Mutations in an antibody Fv directed against Cas8b1/Cst1

The target was the type I-B CRISPR-associated protein Cas8b1/Cst1 from a Gammaproteobacteria bacterium.

Target sequence: MKEKYEGSCHCGKVRFEAELDPADALVCDCSICTKKGVVIGRLDEEDFTLLTPLEELTLYQFNKRIAKHYFCPVCGIHTFNRPRSAPERWVVNLRCLAGIDLAAIEPQQIHGSQLD

Starting Fv, numbered sequentially along each chain: VH: QVQLQQSDAELVKPGASVKISCKASGYTSTNNIAHWAKQKPEQGLEWIGYILFTDGYTKYNEKFKGKATLTADKSSSTAYMQLNSLTSEDSAVYFCKRGTKGHWGQGTTLTVSS VL: DIQMTQSPASLSVSVGETVTITCRASENIIRDLAWYQQKQGKSPQLLVYAASRLKDGVPSRFSGSGSGTQYSLKINSLQSEDFGSYYCQHTYISPRTFGGGTRLEIK

Co-folded model of the target and the binder:
């Protein structure tokens, strides 16, 4: 069921809100997602509200610099990104959402390593 | 409510170029993408590409690289598509779509005739 | 490129009937699928996004379903205003290809 969640990094500097259904959770086998250890939720622009100014986050880009990966500048936690496959959308780190029980969810595997 | 206005129908000669506009009213900053599609009679819809207003990033269907050039003016909330080296195969209705939830313009009919 | 195979190409039905239109993607599109309605001489209008979510204002007689490579649009108790063309489109990766369309006609 689609619900609104509050999200943050570990230290609390980065704060956001995400409206999503945890049943739609994904894991990706691409190198950046594997190294993040992330369980992702994909959002449209209207489902995501950033409460911390975006320019205060650390941005990481690589290769063709299409995806935009955002990290807390203090605690280093990955919070959300613009995905390469759909840069108009947001992807959030579901581990950052308050009140979500990821152990109760079976994320669908996607093979991002095969998309490039 | 969001309203999209595309530029008027065009009748042009082969080899010419045309620039089609798509202006939005009532948009917020959360609606910063324009997609373009082509529709010929009996052939359905073809996706041409998109442009992001935030930084001008474009992505094209490979079929339309070199044919279409997408630009955007954030201050006027207007997206543009230029079509070059026109042939009769370019005769179609061209639509813009703004936002992730699919607001479409009314379409612009392009007729390329000798 | 991901191919979208839409069926049927046309369908002749009466008001009050239930209609199902299908789209098959050549690859898993992880529910990144939209359905559009297009009336004669008009632009397409979004009905369903993310495979199963109705756009605000779309009547509840419309429903989308599916996952992986198989998706459907269902219209329960068809109304006279539902006649026209229907298209699916995947929104997963570029190019964002459309299905070939389904013309829904009054019988």
């Amino acid at each position: 069921m689609k619900e609104k969640y509050e999200g943050s990094c570990h230290c609390g500097k980065v704060r956001f809100e995400a409206e999503l259904d945890p049943a739609d959770a994904l894991v990706c086998d691409c190198s950046i997602c594997t190294k993040k250890g992330v369980v992702i939720g994909r959002l449209d622009e209207e489902d995501f509200t950033l409460l911390t100014p975006l320019e205060e986050l650390t941005l990481y880009q690589f290769n063709k610099r299409i995806a935009k990966h955002y990290f807390c500048p203090v605690c280093g936690i990955h919070t959300f990104n613009r995905p390469r496959s759909a840069p108009e959308r947001w992807v959030v780190n579901l581990r950052c959402l308050a009140g979500i029980d990821l152990a109760a969810i079976e994320p669908q595997q996607i093979h991002g390593s095969q998309l490039d | 409510q969001v309203q999209l206005q595309q530029s008027d129908a065009e009748l042009v000669k082969p080899g010419a170029s045309v620039k089609i506009s798509c202006k939005a009213s009532g948009y917020t900053s959360t609606n910063n993408i324009a997609h373009w599609a082509k529709q010929k009679p009996e052939q359905g819809l073809e996706w041409i590409g998109y442009i992001l207003f935030t930084d001008g990033y474009t992505k094209y269907n490979e079929k339309f690289k070199g044919k279409a050039t997408l630009t955007a003016d954030k201050s006027s909330s207007t997206a543009y598509m230029q079509l070059n080296s026109l042939t009769s195969e370019d005769s179609a209705v061209y639509f813009c779509k703004r936002g992730t939830k699919g607001h479409w313009g009314q379409g612009t009919t392009l007729t390329v005739s000798s | 490129d991901i191919q979208m195979t839409q069926s049927p190409a046309s369908l002749s039905v009466s008001v009050g009937e239930t209609v199902t239109i299908t789209c098959r993607a050549s690859e898993n599109i992880i529910r990144d699928l939209a359905w559009y309605q297009q009336k004669q001489g008009k632009s397409p209008q979004l009905l369903v996004y993310a495979a199963s979510r109705l756009k605000d204002g779309v009547p509840s007689r419309f429903s989308g379903s599916g996952s992986g490579t198989q998706y459907s649009l269902k219209i329960n108790s068809l109304q006279s205003e539902d006649f026209g063309s229907y298209y699916c489109q995947h929104t997963y990766i570029s190019p964002r290809t459309f299905g070939g369309g389904t013309r829904l006609e009054i019988k």

Nothing was measured in the laboratory; all structures and effects on binding were computed predictions.

The first candidate, light-chain I93E, was expected to hurt binding relative to the starting design, which remained the parent. In CDR-L3, Ile93 had grazed target Ser85, whereas Glu93 grazed target Gln114 and Leu115. The pose shifted, and light-chain Ile30 packed against target Leu26 instead of Arg42, so the cost may have come from the wider rearrangement.

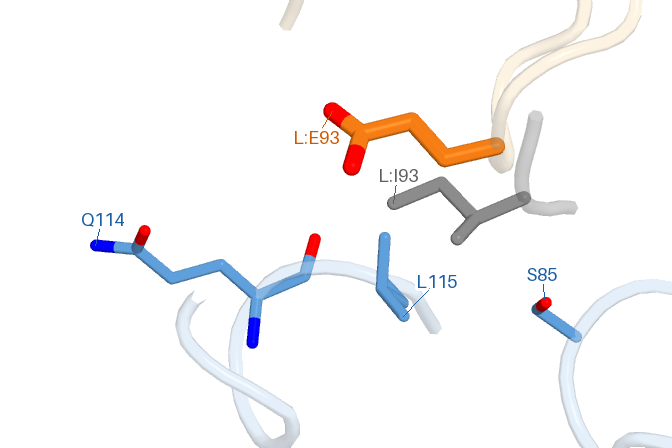
Light-chain I93E, with the old side chain gray, the new one orange, and target Ser85, Gln114 and Leu115 blue. Throughout, dashed lines are the polar contacts of just the one model drawn; the description keeps to bonds found in a majority of the models.

Light-chain D32R + Y49W was expected to hurt greatly, and no reliable complex was modelled. Asp32 in CDR-L1 had formed salt bridges with target Arg42 and Arg89, while framework Tyr49 only brushed target Lys2. Repulsion between arginines was a likely cause, although the tryptophan could have contributed.

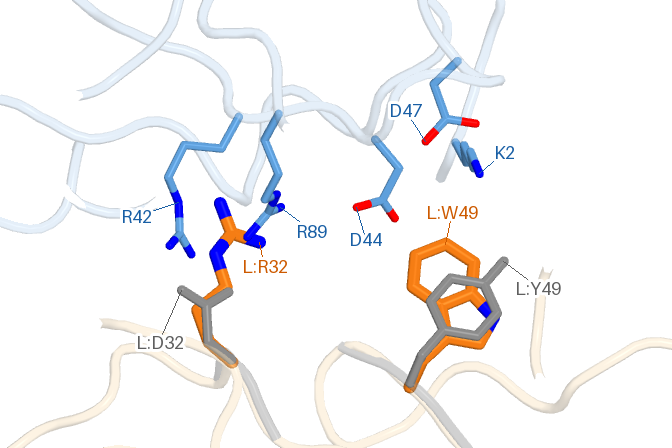
Light-chain D32R + Y49W laid onto the parent's pose, with target Lys2, Arg42 and Arg89.

Light-chain I30T + Y92V was also expected to hurt severely, leaving the binding mode uncertain. Ile30 in CDR-L1 had packed against target Arg42 and Ile110, with a backbone hydrogen bond to Arg42; Tyr92 in CDR-L3 had made only glancing contacts. Both mutations removed nonpolar surface, which may have loosened the fit.

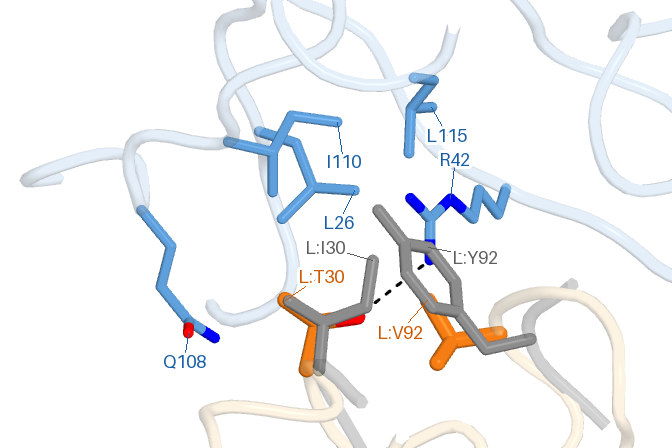
Light-chain I30T + Y92V with target Leu26, Arg42, Ile110 and Leu115.

Pairing heavy-chain I33R + light-chain I93L was expected to hurt badly and gave no dependable pose. Ile33 in CDR-H1 had rested against target Glu88, and Ile93 had been peripheral. Although arginine complements glutamate in charge, it may have been too long for this space.

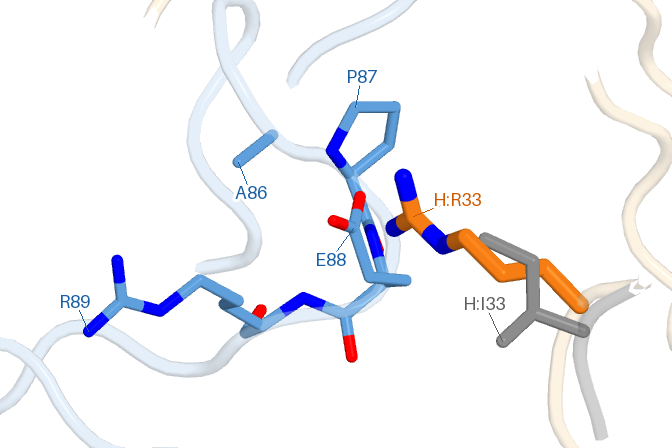
Heavy-chain I33R laid onto the parent's pose, with target Ala86 through Arg89.

Heavy-chain D55E + T100N with light-chain N28Y + I30E was expected to help and became the parent. In CDR-H2, Glu55 kept the salt bridge to target Lys68, added another to Arg82 and packed against target Leu54. In CDR-H3, Thr100 had packed against target Asp44 and hydrogen-bonded to Glu46. Asn100 hydrogen-bonded to target Asp44 and the Glu88 backbone, while its own backbone and that of heavy-chain Gly102 bonded to target Glu46.

On the light chain, Tyr28 lost a faint contact with target Gln108, and Glu30 gave up the isoleucine's packing and backbone hydrogen bond. The heavy-chain gains plausibly outweighed these losses, but no mutation could be credited individually.

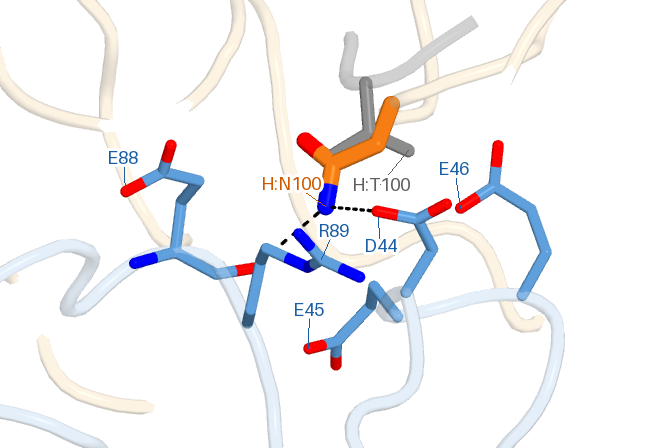
Heavy-chain T100N with target Asp44, Glu46 and Glu88.

Against this parent, heavy-chain E55Y + light-chain Y49I was expected to hurt greatly, and the Fv could not be placed reliably. Tyrosine lacked the charge that had paired Glu55 with target Lys68 and Arg82. That seemed a likelier cause than changing Tyr49, which only skimmed target Lys2.

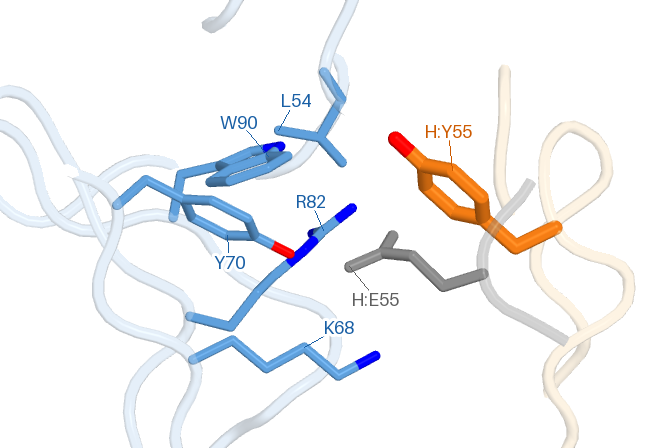
Heavy-chain E55Y with target Leu54, Lys68 and Arg82.

Light-chain Y28S + D32K was likewise expected to hurt severely, with no convincing complex. Tyr28 had no stable contact to lose, but lysine replaced the acidic partner of target Arg42 and Arg89. As with D32R, a positive charge probably clashed with this basic patch.

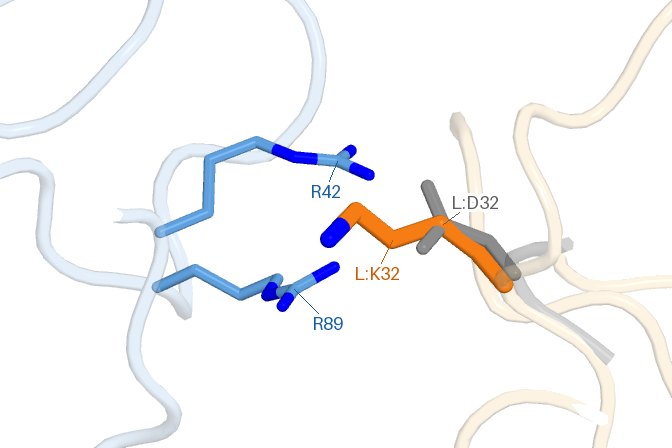
Light-chain D32K laid onto the parent's pose, with target Arg42 and Arg89.

In CDR-L3, light-chain T91S + Y92E was expected to hurt. Ser91 gained only marginal contact with target Glu88 and Arg89. Tyr92 had brushed target Ser85, Ala86 and Leu115, whereas Glu92 reached only Ser85, against which light-chain Ile93 stopped packing. The aromatic ring may have helped seat the loop.

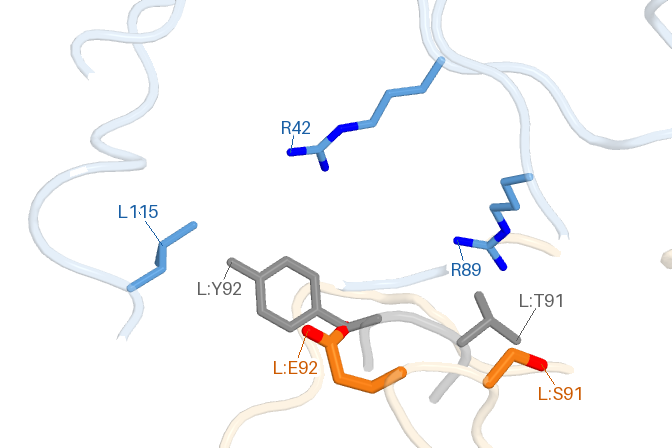
Light-chain T91S + Y92E with target Arg42, Arg89 and Leu115.

Heavy-chain I33L + N100Y was expected to hurt greatly. Leu33 still packed against target Glu88, and Tyr100 against Asp44, but the asparagine's hydrogen bonds to those residues disappeared. Heavy-chain Tyr50 and Gly102 also lost hydrogen bonds, to target Glu88 and Glu46 respectively. A bulky ring appeared to be a poor substitute for a small amide here.

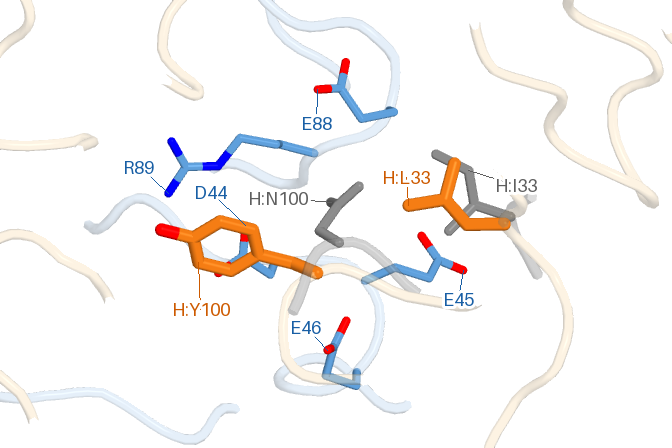
Heavy-chain I33L + N100Y with target Asp44, Glu46 and Glu88.

On its own, heavy-chain G99D in CDR-H3 was expected to hurt. Gly99 had scarcely met target Glu46, whereas Asp99 pressed a like charge against it. Heavy-chain Lys101 gained packing on Glu46 but lost its backbone hydrogen bond there and its salt bridge to target Asp44, suggesting that repulsion had disturbed the loop.

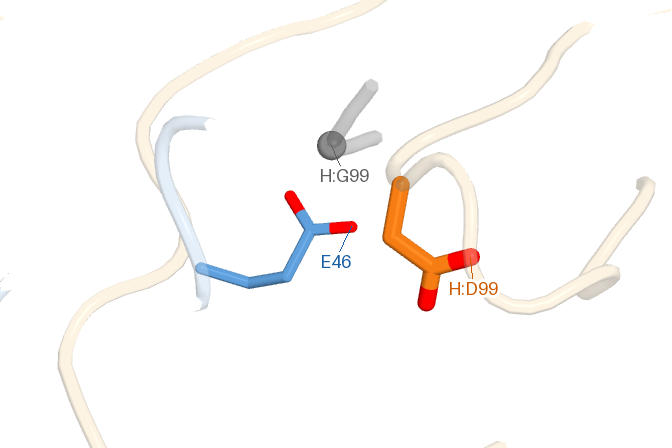
Heavy-chain G99D with target Glu46.

Light-chain E30V was expected to help and was carried forward. Glu30 had only grazed target Arg42; Val30 packed against target Leu26, Arg42 and Ile110 and restored the backbone hydrogen bond to Arg42. Despite the nearby arginine, this site apparently preferred a hydrophobic side chain to an acid. Elsewhere, heavy-chain Asn100 took over packing against target Glu88 from heavy-chain Tyr50, heavy-chain Leu52 met target Pro87, and heavy-chain Glu55 lost its bridge to target Arg82.

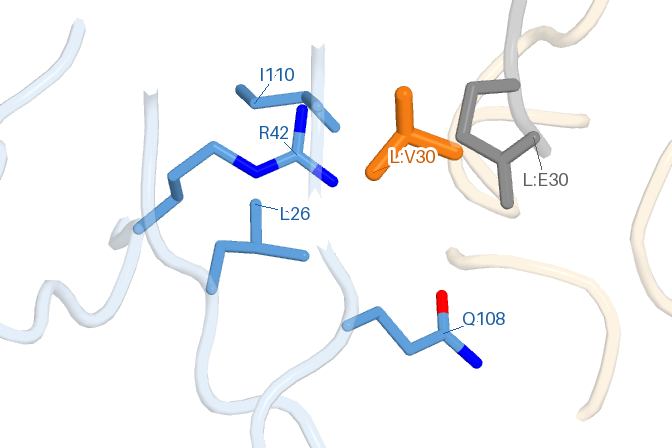
Light-chain E30V with target Leu26, Arg42 and Ile110.

Heavy-chain N100H + light-chain D32E was expected to hurt badly and yielded no trustworthy pose. Asn100 had hydrogen-bonded to target Asp44 and Glu88, and Asp32 had bridged target Arg42 and Arg89. Both replacements were polar but larger, so geometry may have been the problem at either site.

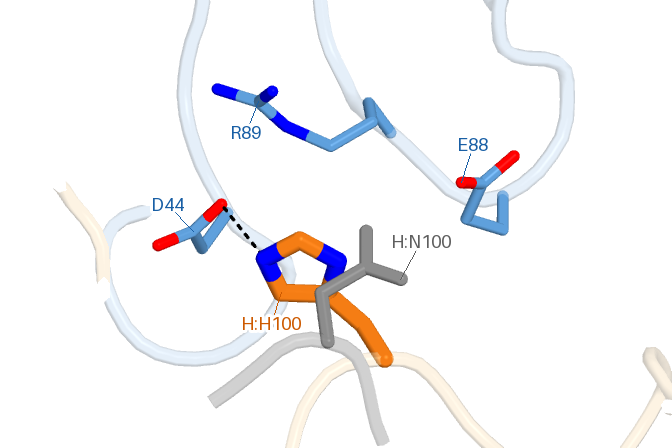
Heavy-chain N100H with target Asp44, Glu88 and Arg89.

Light-chain R31K + R96N was expected to hurt greatly. Arg96 in CDR-L3 had formed a salt bridge with target Glu88, which Asn96 hardly reached, and Lys31 in CDR-L1 lost a faint contact with target Asp24. Heavy-chain Tyr50 replaced Asn100 as a partner of Glu88. Loss of the charge pair was the most plausible explanation.

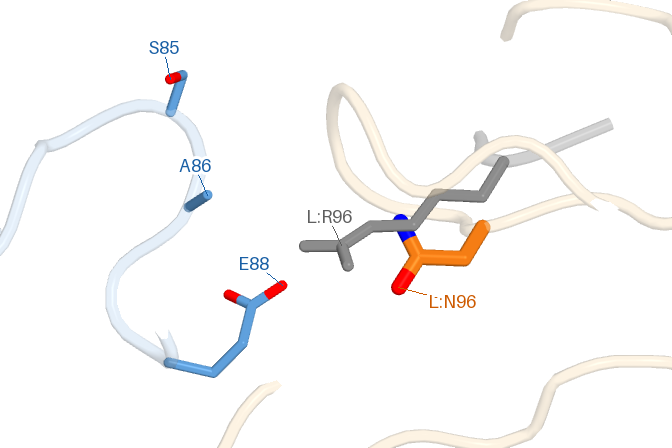
Light-chain R96N with target Ser85, Ala86 and Glu88.

Combining heavy-chain N100W + light-chain R96K was also expected to hurt severely. Lys96 preserved the salt bridge to target Glu88. Trp100 packed against target Asp44 and made a backbone hydrogen bond to Glu46, but lacked the asparagine's bonds, and heavy-chain Lys101 lost its hold on Asp44. This again suggested that a large ring suited position 100 poorly.

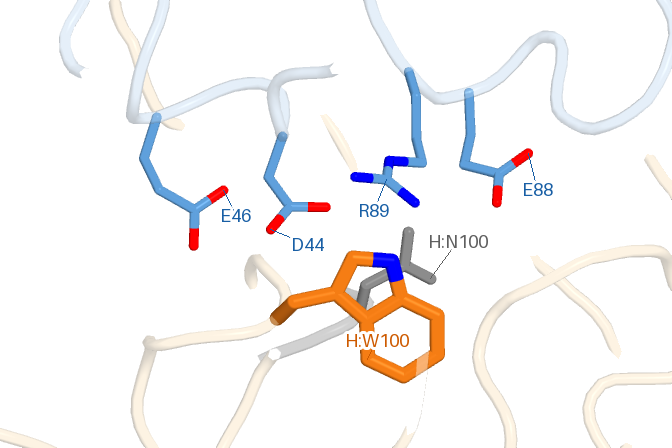
Heavy-chain N100W with target Asp44, Glu46 and Glu88.

Heavy-chain E55D + light-chain D32E was expected to hurt. Asp55 now barely reached target Lys68, although it had formed a salt bridge in the starting design. Glu32 still bridged target Arg42 and Arg89, but light-chain Val30 lost its packing and hydrogen bond with Arg42. Side-chain length seemed to matter even with charge conserved.

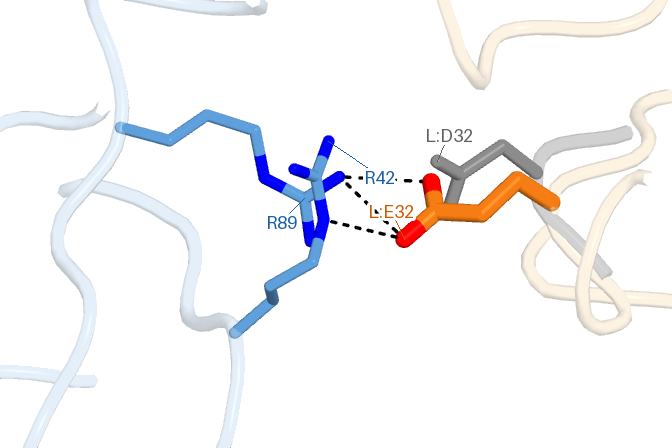
Light-chain D32E with target Arg42 and Arg89.

Heavy-chain I33L + light-chain D32S was expected to hurt greatly, and its pose was unresolved. Leu33 had earlier preserved packing against target Glu88, albeit in another poor candidate. Suspicion therefore fell mainly on Ser32, which could not form salt bridges with the target arginines.

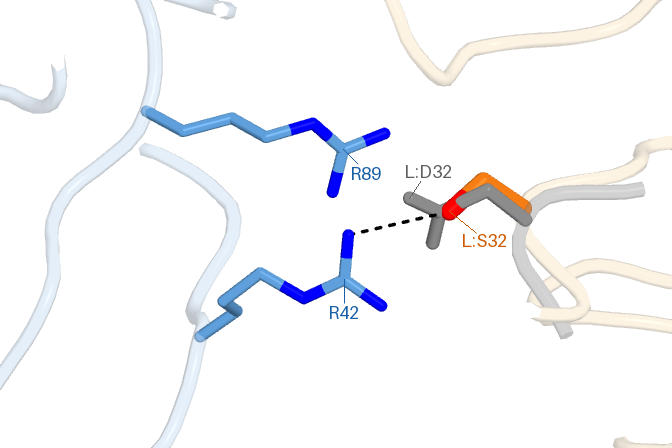
Light-chain D32S with target Arg42 and Arg89.

Light-chain Y28L + I93L was expected to make little difference, and the parent was retained. Leu28 merely brushed target Gln108, and Leu93 packed against target Leu115 as Ile93 had in the parent, consistent with both positions tolerating these exchanges.

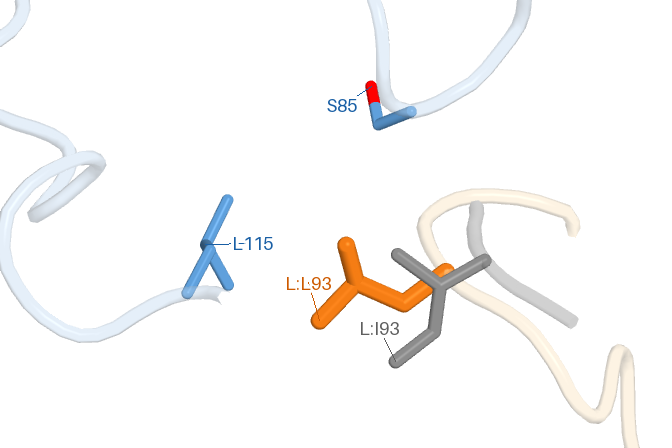
Light-chain I93L with target Ser85 and Leu115.

Heavy-chain K101R + light-chain Y28N was expected to help and was adopted. Arg101 kept the lysine's salt bridges to target Asp44, Glu46 and Asp47 without its close approach to the like charge of target Lys2. The restored Asn28 hydrogen-bonded to target Gln108, where tyrosine had made no lasting contact. Either change could have explained the gain, which came although light-chain Val30 stopped packing against target Ile110.

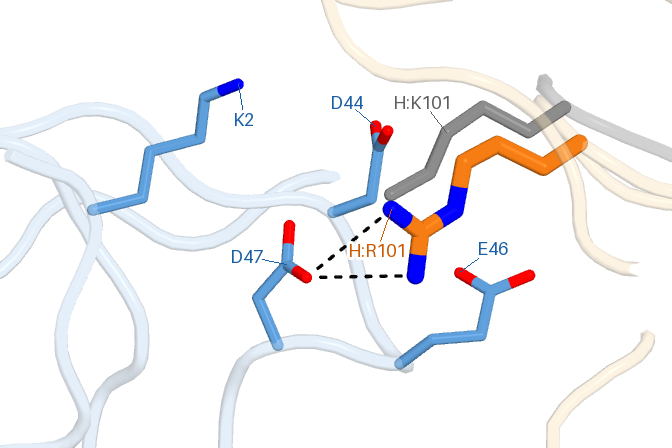
Heavy-chain K101R with target Lys2, Asp44, Glu46 and Asp47.

This candidate was the best overall, with a confidently modelled interface and a large predicted improvement over the start. It carried heavy-chain D55E + T100N + K101R and light-chain I30V.

Final Fv: VH: QVQLQQSDAELVKPGASVKISCKASGYTSTNNIAHWAKQKPEQGLEWIGYILFTEGYTKYNEKFKGKATLTADKSSSTAYMQLNSLTSEDSAVYFCKRGNRGHWGQGTTLTVSS VL: DIQMTQSPASLSVSVGETVTITCRASENIVRDLAWYQQKQGKSPQLLVYAASRLKDGVPSRFSGSGSGTQYSLKINSLQSEDFGSYYCQHTYISPRTFGGGTRLEIK

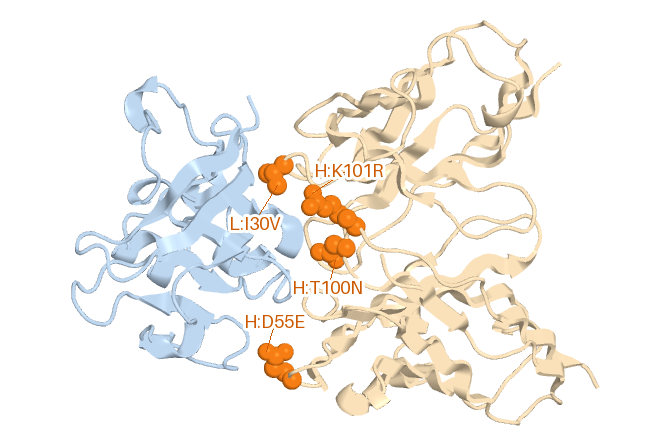
The final complex, with the target pale blue, the Fv pale orange and side chains that differ from the start as orange spheres.

Overall, the predictions favored matching the target's charged patches with side chains of suitable size. On the acidic side, they favored a base at heavy-chain 101, here arginine, against target Asp44, Glu46 and Asp47, and a compact hydrogen-bonding asparagine at heavy-chain 100. Light-chain Arg96 paired with target Glu88, and light-chain Arg31 with target Asp24. The basic sites were best served by light-chain Asp32 against target Arg42 and Arg89, and heavy-chain Glu55 against target Lys68.

Around these, the preferred design packed heavy-chain Ile33, Leu52 and Tyr57 over target Pro87 and Glu88, set a small hydrophobic residue at light-chain 30 against target Leu26, and offered light-chain Asn28 to target Gln108. The predictions disfavored acids at heavy-chain 99 and light-chain 30 and 93. On the less direct evidence of combined mutations, they also disfavored rings at heavy-chain 100, arginine at heavy-chain 33, and removing or reversing the charge at light-chain 32, as well as neutralizing light-chain 96 or heavy-chain 55.